Student: The target is the ribonuclease P protein component from a Lentisphaerota bacterium: MKREDVAGRSSRRLAFPSSRRLLAHALFQRVFAEGREAPGRFLVVWVSRSPDAGRRLGVVATKRTFHDAVDRNRAKRLIRESFRRIQHDFTDEPWELVVLARRRILEVKQPQVQDELSKLCARQGILRGSR

The starting design is a 67-residue minibinder: EEEEEDEIVAIVIDINGGSGGEDFEEEVEFKSDKKYYKEFFKAFAEPMKKYLEEDEKLAKKEKKKKQ

In silico complex, binder last:
Amino acid sequence: MKREDVAGRSSRRLAFPSSRRLLAHALFQRVFAEGREAPGRFLVVWVSRSPDAGRRLGVVATKRTFHDAVDRNRAKRLIRESFRRIQHDFTDEPWELVVLARRRILEVKQPQVQDELSKLCARQGILRGSR
Amino acid sequence: EEEEEDEIVAIVIDINGGSGGEDFEEEVEFKSDKKYYKEFFKAFAEPMKKYLEEDEKLAKKEKKKKQ
Repeated sequence: MKREDVAGRSSRRLAFPSSRRLLAHALFQRVFAEGREAPGRFLVVWVSRSPDAGRRLGVVATKRTFHDAVDRNRAKRLIRESFRRIQHDFTDEPWELVVLARRRILEVKQPQVQDELSKLCARQGILRGSR
Repeated sequence: EEEEEDEIVAIVIDINGGSGGEDFEEEVEFKSDKKYYKEFFKAFAEPMKKYLEEDEKLAKKEKKKKQ
């Protein structure tokens, strides 16, 4: 997609009415209403119990923190990749996790972000294995 | 408008959602200028507020060095 959104009618044409957008909105509402917070240097996480059997991750990067889109996309990518690398370590219990990118995340690389994500999620009780 | 609108860009990954078991990833933008997002930001922005403020100050300090 580096060639702009020229791929015909593009996949982004569903930006508004999709049920997935409503699910995303509901996820953030639930987690911020009921979630427990665990802050770190590069991340802050909130965790709550999922209302069903699902497990969901929300990654947040704001324009207040990352004015430049390149920086904002890097922050999101670092968290997404870190989550993917530990995703099999999460418990079987249904959980919902929101991760806020902090500004200092731009100063480190993926392994440091993964280490902190693991530690914060373990503190919240949603990772298996302590080590 | 004096304070810039807060735009939240989020990625949602739904793992094993529903019996269909289909994962999805979708980037969502939430703008604070919409009425329905105002209530969302009320419940949502308060837990993040101190971190956003700290990080915004850090980002502005970095930009001053770039000047």

Where do they meet?

Tutor: The binder's first strand pairs with the target's backbone at R55, L57, V59, A61 and K63. Its second strand faces the target's basic R20, R21, K76, R80 and R84, and its helix crosses the target's aromatic F28, F32 and W46 to reach R102 and R103. Nothing here is assayed; all structures and binding effects are a model's predictions. Each variant is compared with the template, the best design so far.

Student: Can the binder swaps E5L/E29T be regarded as beneficial?

Tutor: Yes, they are predicted to help, and this becomes the template. Loop position 5 has no steady contact either way, and second-strand position 29 loses its backbone hydrogen bond to target R21. Binder I13 gains contact with target F83, but the swapped residues' own contacts don't explain the benefit.

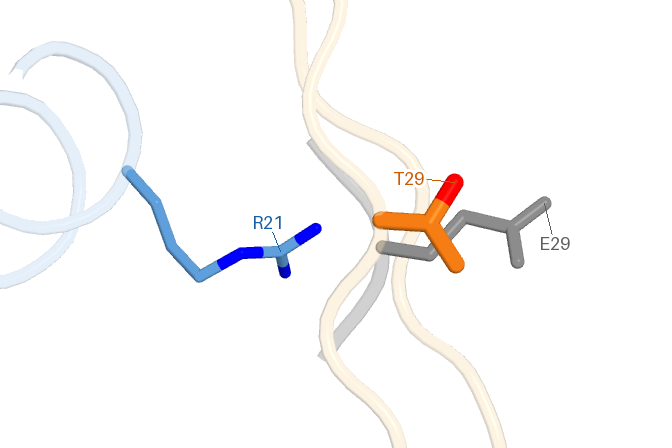
E29T beside target R21, with the old side chain gray, the new one orange and the target blue. Only one of the repeated predictions is pictured each time, with dashes for its possible hydrogen bonds; some don't hold up in repeat predictions, and the text doesn't count them.

Student: What's the binding outcome of E22K/F30Y/A43I?

Tutor: No meaningful shift is predicted, so the template stays. Loop position 22 remains unengaged, and binder Y30 keeps target H25 and F28 but loses A24. In the helix, the larger I43 meets target Q29 and F32 while binder F40 loses target F28, perhaps an even trade.

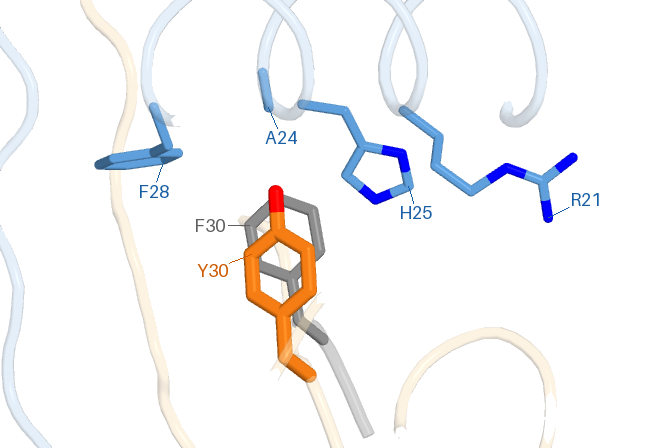
F30Y near target A24, H25 and F28.

Student: Would the E27N/Y37N/L52K variant hurt the binder's grip?

Tutor: Yes, it is expected to weaken binding. Binder position 27 trades its salt bridge with target K76 for a hydrogen bond. In the helix, N37 loses target R21 and only grazes H25, while K52 gives up target T62 and L100 and puts positive charge beside R64. Any of these could contribute.

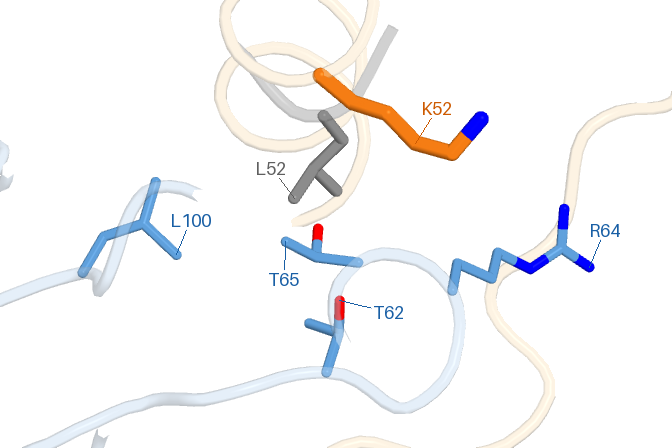
L52K among target T62, R64 and L100.

Student: What impact does F44E/D55W/E56W have on binding strength?

Tutor: Predicted strength falls sharply, and the binder can't be placed reliably. In the template's helix, F44 rests against target F28, F32 and V60, while binder D55 and E56 pair with target R102 and R64. Putting charge in a hydrophobic patch while removing two salt bridges is a plausible cause.

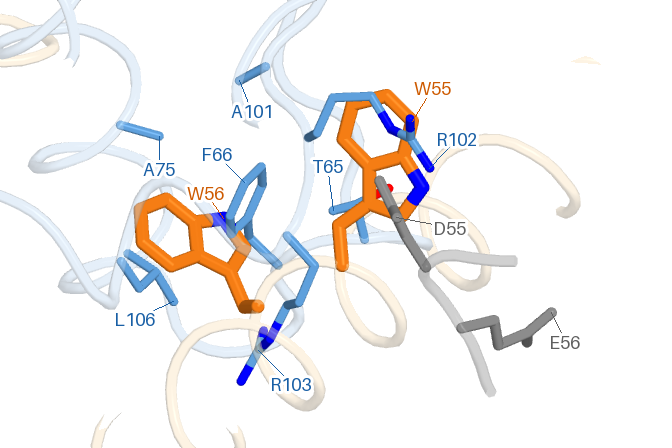
D55W/E56W laid onto the template's pose, near target T65, R102 and R103.

Student: How's binding affected by E3D/E7H/D55N?

Tutor: Negatively, in the model. Loop position 3 has no steady partner. Binder H7 still touches target K63 but lacks the earlier salt bridge and backbone hydrogen bond. Binder N55 hydrogen-bonds to target T65 and R103 but cannot form the salt bridge with R102. Lost charge pairing may be the cost.

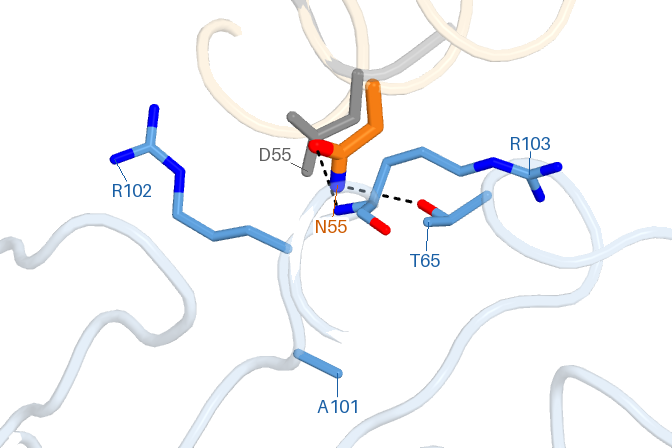
D55N beside target T65, R102 and R103.

Student: Does V12S/L52F improve complementarity?

Tutor: No, modelled binding worsens. On the first strand, the small, polar S12 keeps target A24 but loses L27, while binder F52 has the same partners as leucine. Binder E7 also loses its backbone bond to target K63, and binder I13 leaves target F83 and R84, suggesting a less well seated strand.

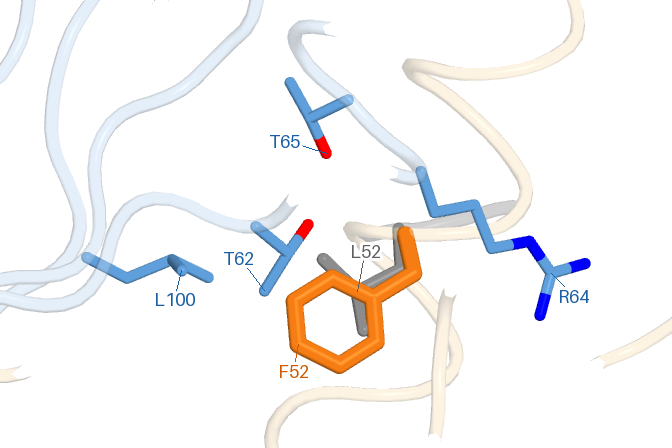
L52F among target T62, R64 and L100.

Student: Can S19L/Y36E be considered beneficial?

Tutor: No, it is predicted to be inconsequential. The loop's L19 gains contact with target R20, while the helix's E36 gives up tyrosine's contact with target H25. Neither swap is carried forward from this variant.

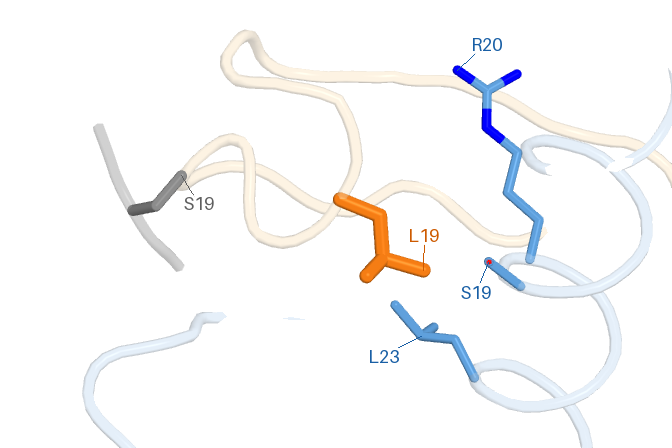
S19L near target R20 and L23, with the old binder laid onto the new pose.

Student: What's the outcome of V9S/F40L/F44M?

Tutor: A predicted improvement, making this the template. On the first strand, S9 keeps the backbone pairing with target A61, touches R72 and adds a hydrogen bond to K76, so a hydroxyl may suit this polar spot. In the helix, L40 and M44 preserve the phenylalanines' contacts, with L40 adding target Q29. No single swap can be credited.

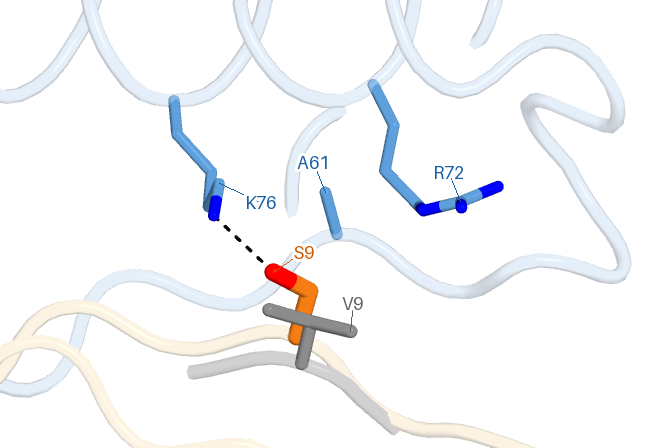
V9S beside target A61, R72 and K76.

Student: Would V12F/E25K/E26Y hurt the grip?

Tutor: Yes, weaker binding is predicted. Binder F12 extends from target A24 to L23, L27 and R56, and binder Y26 lies more fully against target R20. But second-strand K25 loses the salt bridges to target R80 and R84, and that charge reversal may outweigh the extra packing.

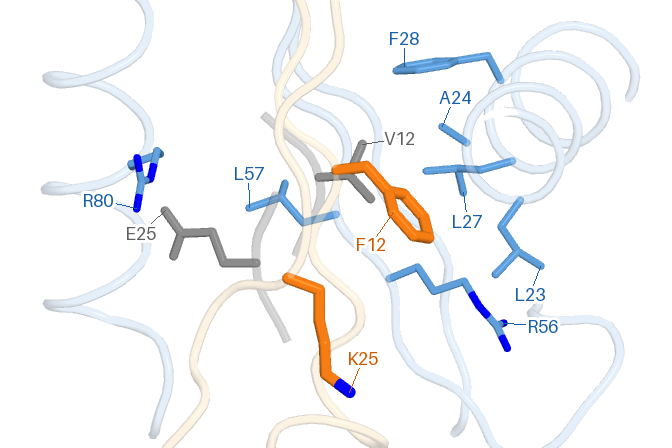
V12F/E25K with target L23, A24, L27, R56 and R80.

Student: What impact does G18K/V28F/E53D have?

Tutor: Computed binding strength is essentially unaffected, and the template stays. The loop's K18 reaches target A53, the second strand's F28 covers target R20, R21 and A24, and the helix's D53 forms a salt bridge with target R64. The old residues made little contact, but losses at binder F30, Y36 and L52 may offset these gains.

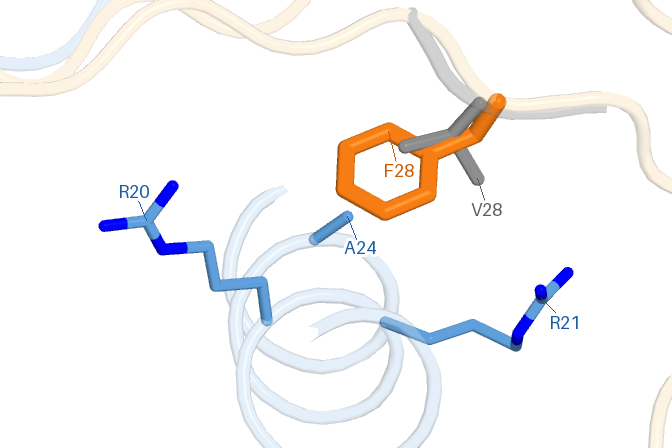
V28F beside target R20, R21 and A24.

Student: How's binding affected by S9D/F24P/Y36L?

Tutor: Negatively, by prediction, even though binder D9 forms salt bridges with target R72 and K76. Binder P24 loses the ring's contacts with target R20 and L23, and binder L36 only brushes target H25. Proline also lacks a backbone hydrogen-bond donor and may unsettle the second strand.

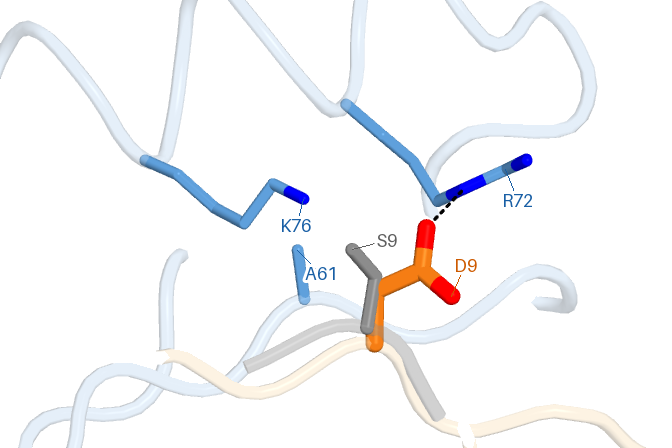
S9D beside target A61, R72 and K76.

Student: Does F24Y/E25D improve the fit?

Tutor: No, predicted binding worsens. Binder Y24 keeps target R20 but loses L23, and binder D25 pairs with target R80 but no longer R84. Aspartate is one carbon shorter than glutamate, so reach may matter as well as charge.

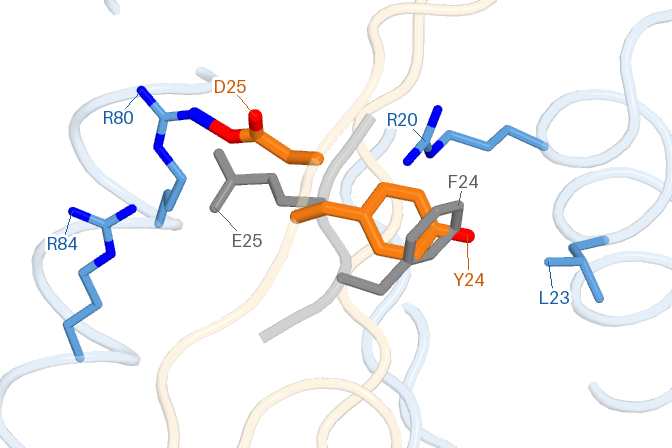
F24Y/E25D with target R20, L23, R80 and R84.

Student: Can E4Q/I8Q/Y51D be regarded as beneficial?

Tutor: No, it is predicted to be highly detrimental, leaving the binder's placement uncertain. The template's E4 and I8 only skim the target, whereas its helix residue Y51 hydrogen-bonds to target E37 and nestles among P39, V44, W46 and R102. A short acid would probably leave that pocket unfilled and repel target E37, though the swap isn't isolated.

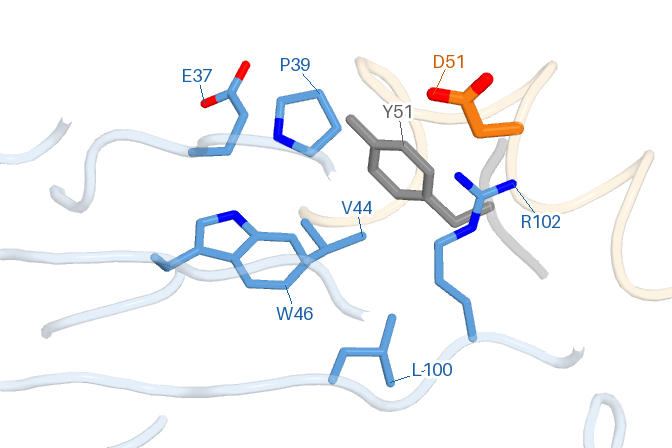
Y51D with target E37, P39, V44, W46 and R102.

Student: What's the outcome of V12I/D55N?

Tutor: A reduction in predicted binding. Binder I12 adds contact with target L27 and F28, but binder N55 loses the salt bridge to target R102 and the hydrogen bond to R103. Both variants containing D55N fare worse, which suggests that this charge matters.

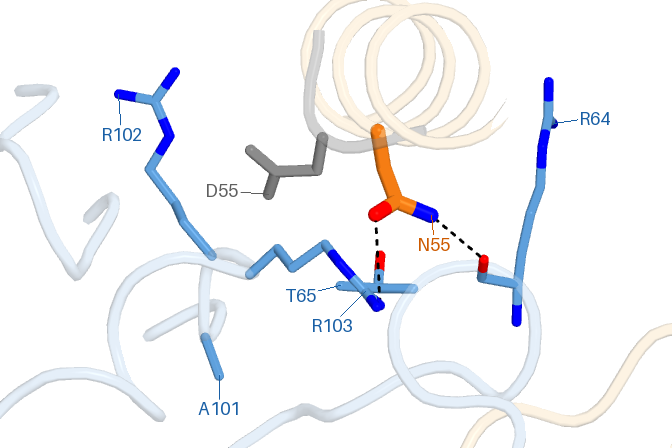
D55N near target T65, R102 and R103.

Student: Would D23N/F24G/Y51W hurt the grip?

Tutor: Yes, the model expects it to loosen. Binder W51 retains tyrosine's contacts, so the likelier causes lie elsewhere. The loop's N23 loses a salt bridge to target R84, and binder G24 has no side chain to lay against target R20 and L23.

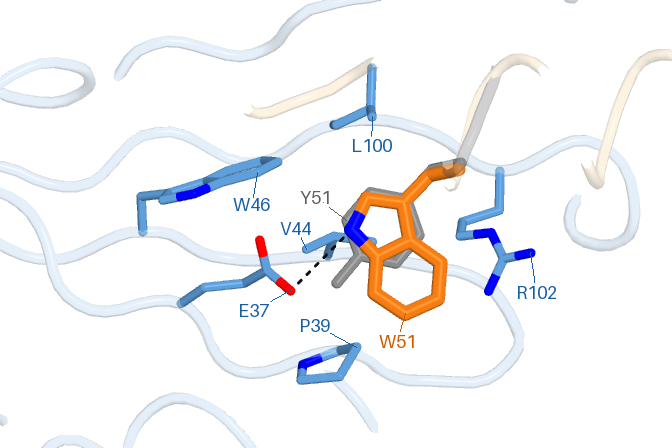
Y51W with target E37, P39, V44, W46 and R102.

Student: What impact does I8V/Y36E/Y37D have?

Tutor: Predicted binding strength increases, and these swaps join the template. In the helix, D37 replaces a hydrogen bond to target R21 with a salt bridge and also hydrogen-bonds to H25. Binder V8 and E36 make only glancing contact. The new charge pair is a plausible explanation, although the three swaps come together.

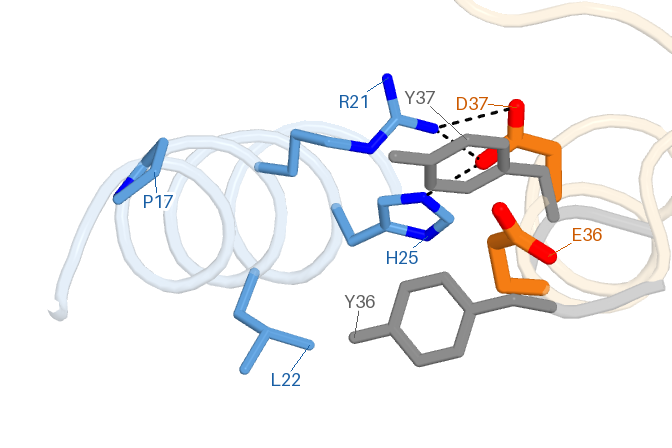
Y36E/Y37D near target R21 and H25.

Student: Which design is best overall?

Tutor: The one carrying E5L/I8V/V9S/E29T/Y36E/Y37D/F40L/F44M, which is predicted to bind far better than the start and has a confidently modelled interface: EEEELDEVSAIVIDINGGSGGEDFEEEVTFKSDKKEDKELFKAMAEPMKKYLEEDEKLAKKEKKKKQ

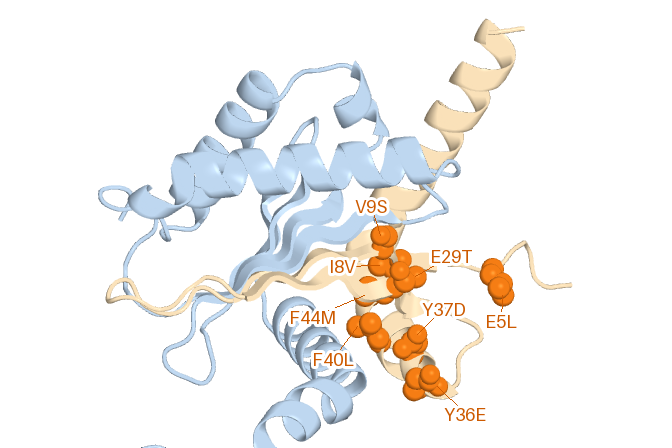
The final complex, with the target pale blue, the binder pale orange and side chains that differ from the start as orange spheres.

Student: What does this target want from a binder?

Tutor: The predictions favor a strand paired to the target's backbone through binder positions 7, 9, 11, 13 and 15, with a small polar serine at 9 and aliphatic residues at 11 to 13. They favor acids facing the target's basic residues: binder E25 for target R80 and R84, E27 for target K76, D37 for target R21, and D55 for target R102. Hydrophobic binder residues at 40, 44, 48 and 52 cover the surface around target F28, F32, T62 and L100, while binder F24 lies against target R20 and binder Y51 fills the pocket by target W46.

Because the swaps come in groups, individual lessons are inferences. Still, the predictions disfavor shortening or reversing the acid at binder position 25, neutralizing 55, replacing V12 or F24, and putting charge at 44, 51 or 52. Extra packing does not appear to make up for losing the main charge pairs.